Interviewer: How does a binder cover greasy side chains when charged ones crowd around them? That is the problem at this site on a bacterial SRPBCC family protein.

The target is: MPTTITVVRSMAFPRQVVWERLADIASHASWMKEATSIEFMTSQHTGVGTIVDVPTRVGPFATTDRIEFTAWNEPSDLAVRHSGVVSGTGTFMLDEMGPSLTTVTWQESIGLAHRLGGRLGELLARPIITRIWERNLRDLETQIATNHGTLPA

The starting minibinder is: QMSEEDKEFKKVAEKALRLAEKAAKKYGIKISPEIVAIAAVTALIFYEHDMDDEDLEESLDQVLKILKEEEEEQ

Backbone model:
């Protein structure tokens, strides 16, 4: 029974600028604090078929999340498949709301292993993980702002 | 005897427990060892992710809301 988590953030940057940071997969560990590193399993680092192992820690829980990119549509969306202890699918969608305004929607439909307390544990994890991922998107925006200057007028 | 990191974590853990107690009172749930464990795990996660107090409060409020909803289903 997968748990669906959706987080949304509007960023005061052109869609291509947001895409370029998001598509830099190696940089994901710098704004996803639960990810300790990004380990490429394929020689390609972009595009469909790219596979990474992401050692992940959330509190006392640690696992390696294997992620395969299944869609790569610059500058609008990425899709992934998770395999292992975390399983399911995910998307990042970038909607151009103006020349310097992009809405990022990050949605994951994932199942967790029963050692998190089964269905009740998954239900209870949802609000905690949602806040973590909201923080991750705030950190992504901050990194974009640091690299590309302040918000446009 | 406590390191500076241990003192900082203890502050987050104490706050998490207070927020969990506040949410439990709000939703009419008795404090239990399970709620204390939830508060401790949430505190650890939020300390490690450098999350702010508003995120911590909202997360614990939603967790206790879910627990209340599960009680009513029983």

Designer: The structures and binding effects I describe may be plausible, but all are computed, not measured.

Interviewer: Take leucine in place of binder His49, which touches target Lys33 and Glu34, and aspartate in place of Gln62, which touches target Pro127. Does that improve or spoil binding?

Designer: It greatly improves predicted binding, giving our working design, the base for further mutations. Leu49 adds target Ile132, and Asp62 adds a salt bridge to target Arg131. Nonpolar burial and charge pairing may both contribute.

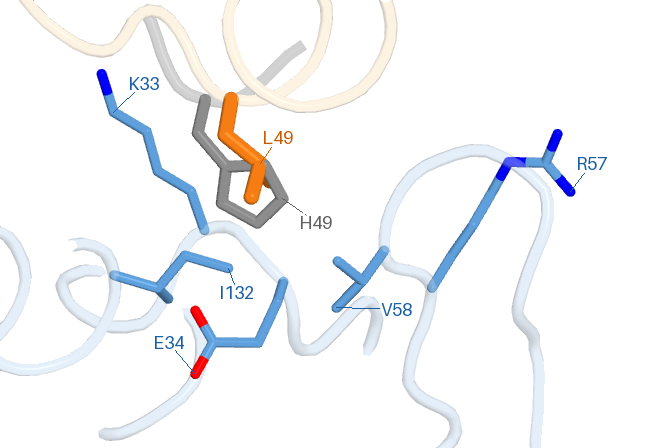
Leucine in place of His49 near target Lys33, Glu34 and Ile132, with the old side chain gray, the new orange and the target blue. These views use one predicted model apiece and draw its polar contacts as dashes; some don't hold up in repeat predictions, and the text doesn't count them.

Interviewer: Is complex formation favoured by valine in place of Ser59, which grazes target Pro127, Ile128 and Arg131, and histidine in place of Val63, which touches target Leu124 and Pro127?

Designer: Favoured, in the prediction, so both join the working design. Val59 rests against the residues serine only grazes, while His63 hydrogen-bonds to the target's Leu124 backbone and meets its Ile128. The fit is probably snugger.

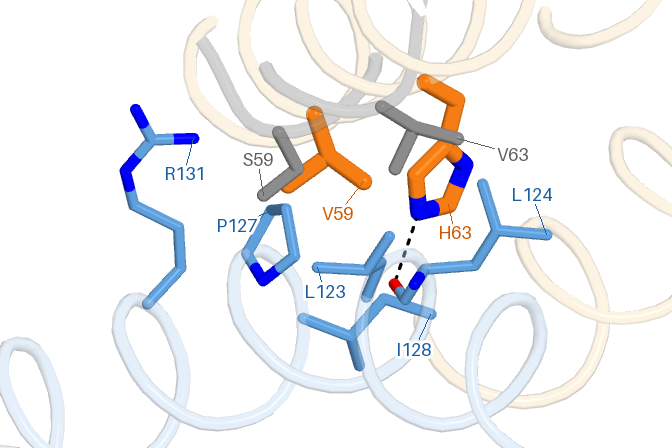
Valine in place of Ser59 and histidine in place of Val63, near target Leu124, Pro127 and Ile128.

Interviewer: Binder Ile45 touches target Val58 and Ile128, Glu48 pairs with target Arg57, and Asp50 brushes target Arg135. What's the likely effect of glycine, aspartate and tyrosine in their respective places?

Designer: Likely a large loss in binding, with no reliable pose to inspect. Glycine may both remove packing and loosen the helix.

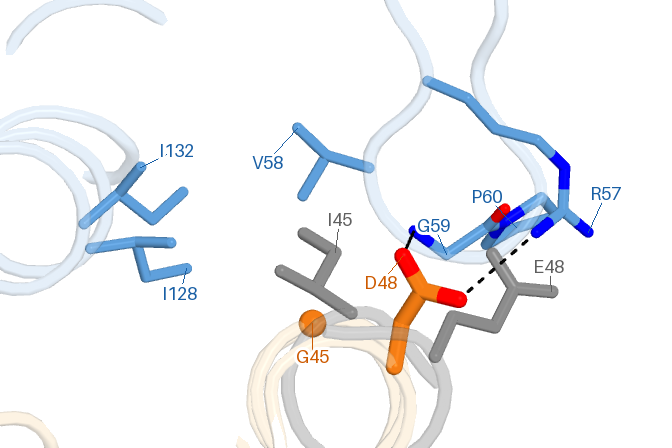
Glycine in place of Ile45 and aspartate in place of Glu48, near target Arg57, Val58 and Ile128.

Interviewer: Consider alanine in place of Val59, against target Pro127, Ile128 and Arg131, and tyrosine in place of Leu67, against target Leu120. Is the effect on affinity positive, negative or null?

Designer: Strongly negative, as modelled. Ala59 keeps only target Pro127, and Tyr67 finds no lasting partner, so lost packing is a plausible cause.

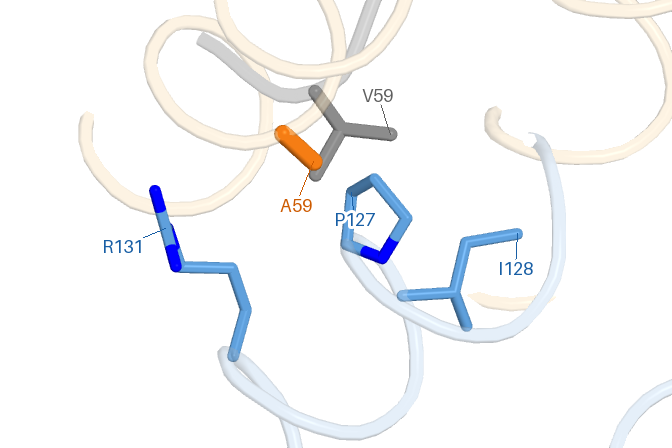
Alanine in place of Val59, near target Pro127, Ile128 and Arg131.

Interviewer: Binder Leu49 meets target Lys33, Glu34, Ile132 and Arg135, His63 bonds to target Leu124, and Glu70 touches target Leu123. Would alanine, phenylalanine and arginine in their respective places hurt the grip?

Designer: Yes, predicted binding weakens sharply, and the binder's placement becomes uncertain. Alanine offers less bulk and phenylalanine cannot make histidine's hydrogen bond, but blame cannot be assigned.

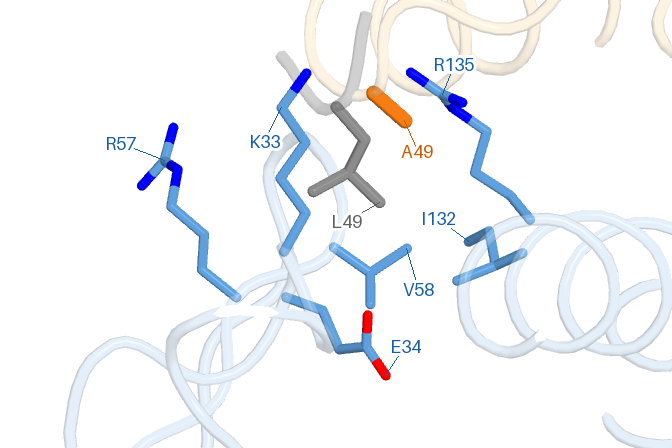
Alanine in place of Leu49, near target Lys33, Glu34 and Ile132.

Interviewer: Binder Met51 touches target Arg131, Ile132 and Arg135, Glu58 pairs with target Arg131, and Ile66 covers target Leu123, Leu124 and Pro127. Do leucine, glutamine and leucine in their places improve or spoil binding?

Designer: They are expected to spoil it. Leu51 keeps its partners, but Gln58 loses the salt bridge and Leu66 loses target Pro127. Either loss could matter.

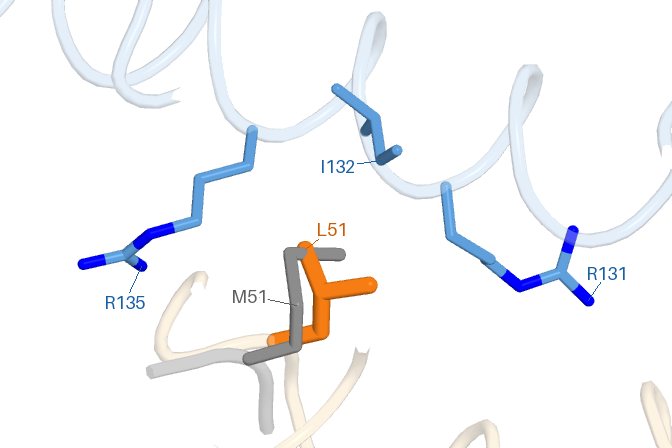
Leucine in place of Met51, near target Arg131, Ile132 and Arg135.

Interviewer: Take valine in place of both Ile38, against target Leu124, and Leu49, against target Lys33, Glu34 and Ile132, plus phenylalanine in place of Leu67, against target Leu120. Is the complex favoured or disfavoured?

Designer: Disfavoured, by prediction. Val38 hardly reaches target Leu124, Val49 loses target Glu34 and Arg135, and Phe67 shifts to target Leu124. The valines may be too short.

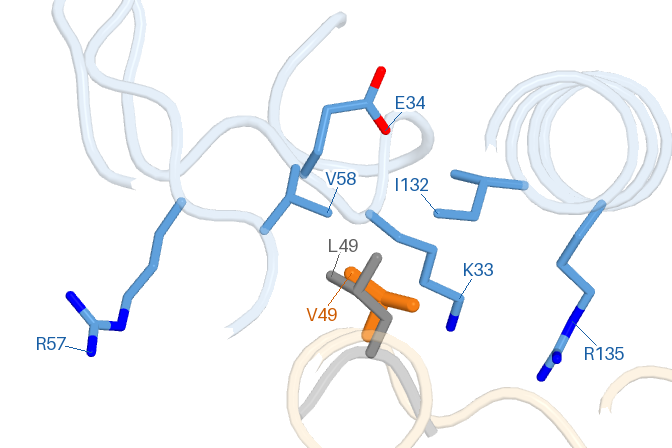
Valine in place of Leu49, near target Lys33, Glu34 and Ile132.

Interviewer: What's the likely effect of phenylalanine in place of Leu49 and Met51, both touching target Ile132, with asparagine in place of Asp52, which skims target Arg138?

Designer: Likely a loss in binding. The rings keep the old partners, but Asn52 has none, and binder Ile38 and Val59 lose target Leu124 and Ile128, respectively. Extra bulk may unseat the binder elsewhere.

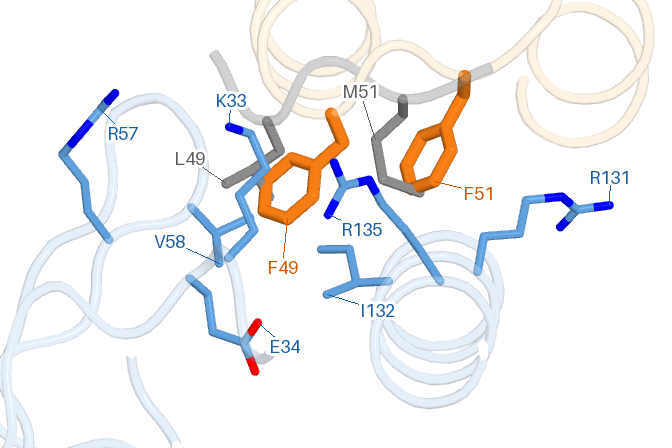
Phenylalanine in place of Leu49 and Met51, near target Arg131, Ile132 and Arg135.

Interviewer: Consider proline in place of Asp55, which pairs with target Arg138, and glutamine in place of His63, which bonds to target Leu124. Positive, negative or null?

Designer: Roughly null for computed affinity, so the working design stands. Pro55 loses the salt bridge, which seems dispensable. Gln63 loses target Ile128 but keeps the hydrogen bond, perhaps the more important feature.

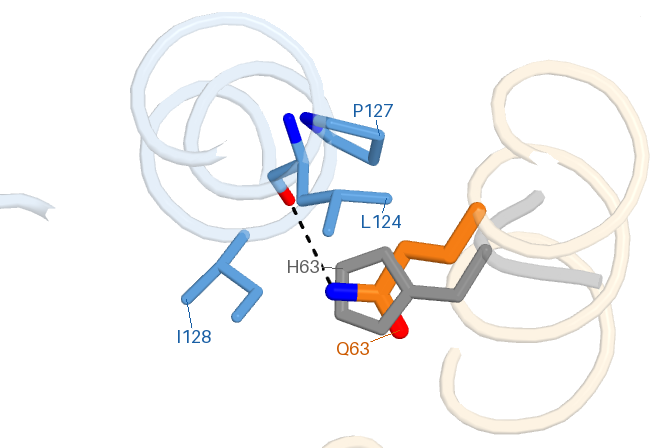
Glutamine in place of His63, near target Leu124, Pro127 and Ile128.

Interviewer: Would glutamate in place of Leu44, against target Gly59, and glycine in place of Asp50, lightly touching target Arg135, hurt the grip?

Designer: Yes, modelled binding is much weaker. Glu44 moves to target Pro60 and binder Ile38 loses target Leu124, which hardly explains so large a drop. Glycine might make the binder's loop too flexible.

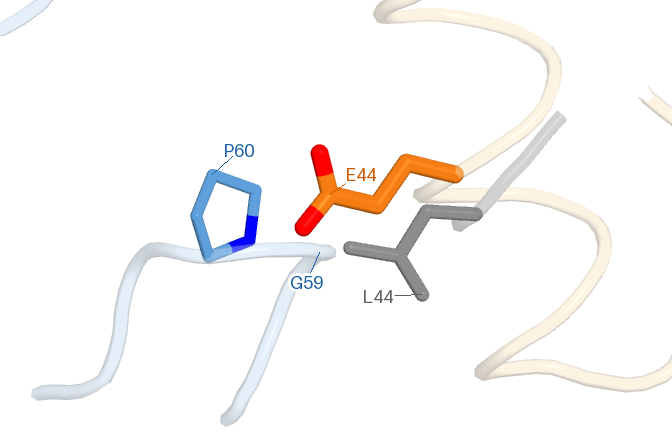
Glutamate in place of Leu44, near target Gly59 and Pro60.

Interviewer: Take tryptophan in place of both Val41, against target Pro60, and Met51, against target Arg131, Ile132 and Arg135, plus aspartate in place of Val59, against target Pro127, Ile128 and Arg131. Does binding improve or suffer?

Designer: It is predicted to suffer badly, and no convincing complex emerges. The rings may crowd the interface, and burying aspartate against nonpolar residues is usually costly.

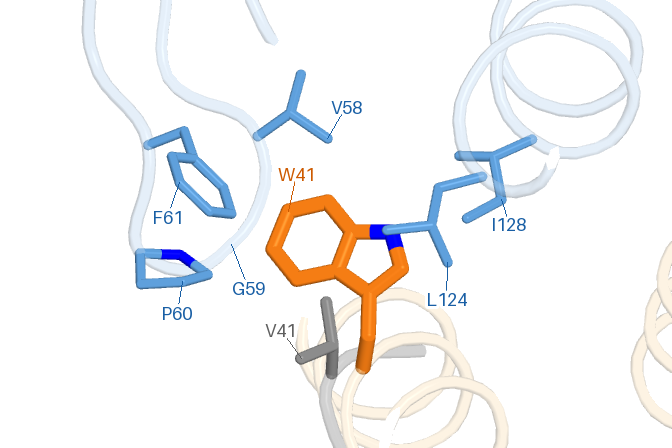
Tryptophan in place of Val41, near target Pro60 and Phe61.

Interviewer: Binder Glu48 and Glu58 pair with target Arg57 and Arg131. Is the complex favoured by lysine in place of the first and leucine in place of the second?

Designer: Disfavoured, as computed. Both salt bridges vanish, and a new one between binder Glu73 and target Arg119 apparently cannot compensate.

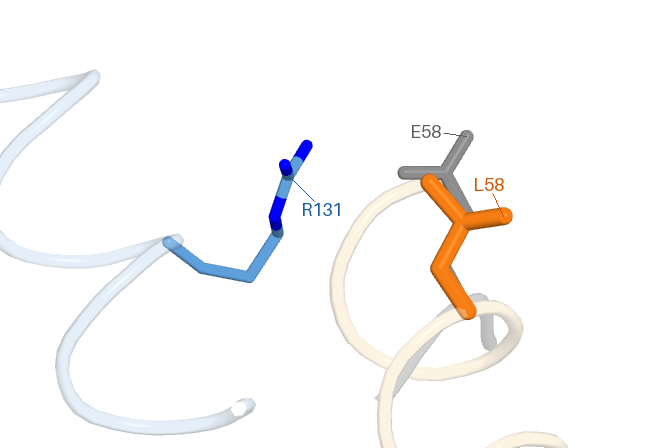
Leucine in place of Glu58, near target Arg131.

Interviewer: What's the likely effect of glutamate in place of Ile45, against target Val58 and Ile128, and arginine in place of Glu58, paired with target Arg131?

Designer: Likely a large loss in binding, with no trustworthy pose. Charge in a greasy patch and repulsion between arginines are both plausible causes.

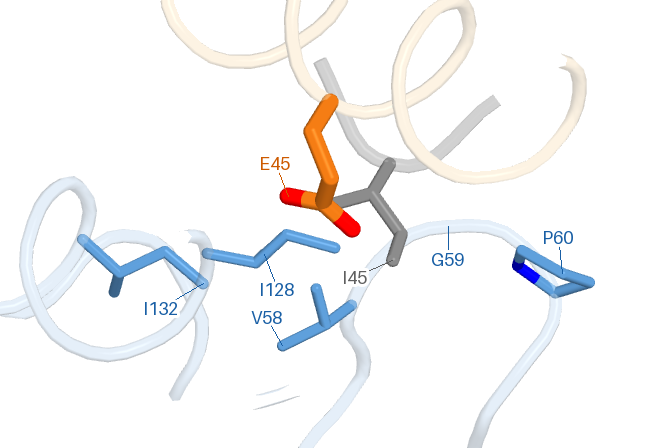
Glutamate in place of Ile45, near target Val58 and Ile128.

Interviewer: Consider leucine in place of Glu48, paired with target Arg57, and tyrosine in place of Asp50, brushing target Arg135. Is the effect positive, negative or null?

Designer: Strongly negative for predicted affinity. Without a dependable structure, contacts cannot explain it, though the binder's loop may need its aspartate.

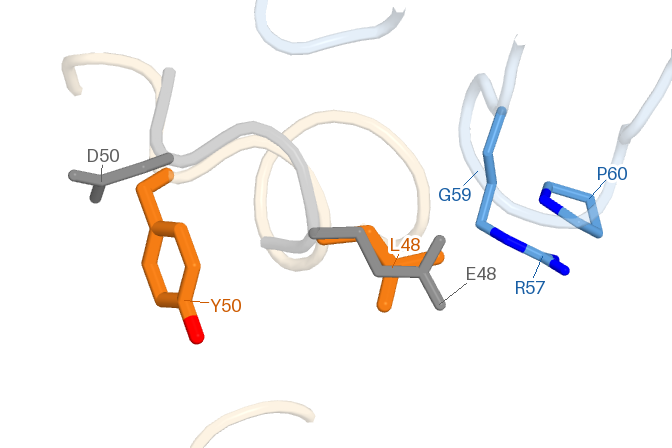
Leucine in place of Glu48 and tyrosine in place of Asp50, with target Arg57, Gly59 and Pro60.

Interviewer: Binder Leu44 touches target Gly59, Glu48 pairs with target Arg57, and Glu70 touches target Leu123. Would glutamate, serine and valine in their respective places hurt the grip?

Designer: No, predicted binding improves, and all three enter the working design. Glu44 spans target Gly59 and Pro60, Ser48 hydrogen-bonds to that glycine's backbone, and Val70 only skims target Leu120 and Leu123. The hydrogen bond may make up for the salt bridge. Glu44 being tolerated here also points to Gly50 for the earlier loss.

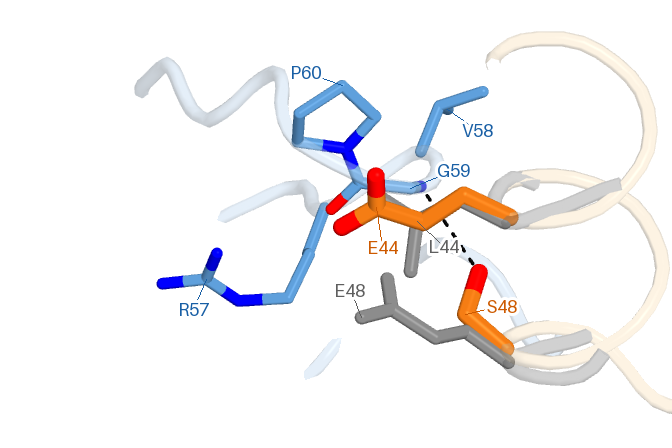
Glutamate in place of Leu44 and serine in place of Glu48, near target Arg57, Gly59 and Pro60.

Interviewer: Does leucine in place of Val41, now grazing target Phe61, with alanine in place of Glu73, grazing target Arg119, improve or spoil binding?

Designer: It seems to do neither in the prediction, so the working design stays. Leu41 reaches target Pro60 and Phe61, while Ala73 has no stable contact. The added packing brings no evident net gain.

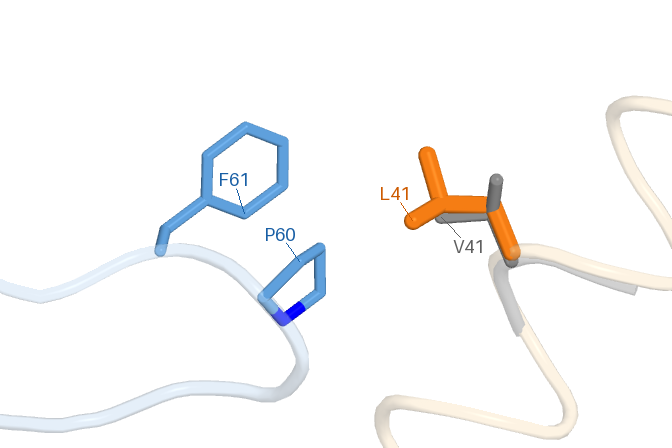
Leucine in place of Val41, near target Pro60 and Phe61.

Interviewer: Take glutamate in place of Lys30 and valine in place of Ile31, neither steadily touching the target, plus tyrosine in place of Leu67, against target Leu120. Is the complex favoured or disfavoured?

Designer: Neither; modelled binding is about unchanged, and these mutations are not kept. Glu30 and Val31 remain without partners, and Tyr67 keeps target Leu120. That suggests Ala59 drives the earlier loss involving Tyr67, although the backgrounds differ.

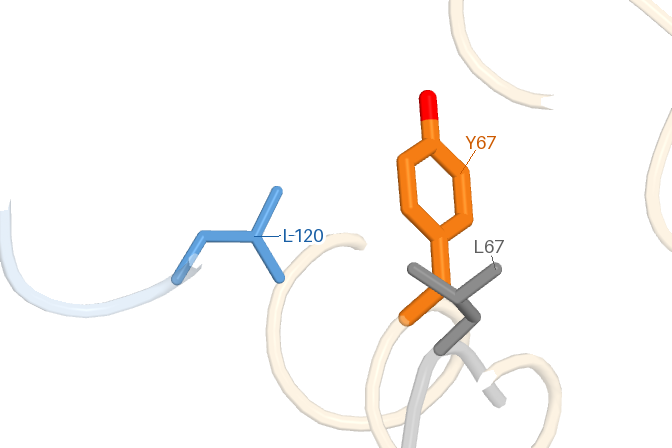
Tyrosine in place of Leu67, near target Leu120.

Interviewer: Which design is best overall?

Designer: The working design with Glu44, Ser48, Leu49, Val59, Asp62, His63 and Val70, predicted to bind far better than the start: QMSEEDKEFKKVAEKALRLAEKAAKKYGIKISPEIVAIAAVTAEIFYSLDMDDEDLEEVLDDHLKILKEVEEEQ

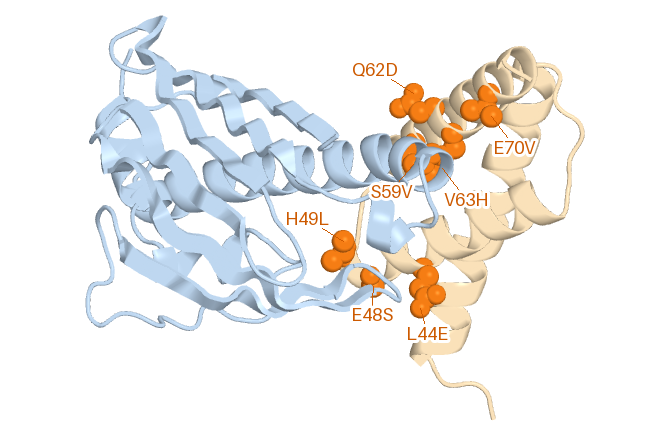
The final complex, with the target pale blue, the binder pale orange and the mutated side chains as orange spheres.

Interviewer: What does this target want from a binder?

Designer: The predictions favour medium-sized nonpolar side chains at binder positions 45, 49, 51 and 59, covering target Val58, Pro127, Ile128 and Ile132, with binder Ile38, Ile66 and Leu67 along the target's leucines. They favour acids at binder 58 and 62 facing target Arg131, and hydrogen-bond donors at binder 48 and 63 reaching the target's backbone.

Because the mutations come in groups, individual roles remain inferences. Still, the predictions argue against shrinking the nonpolar core, adding charge or large rings to it, or replacing binder Asp50.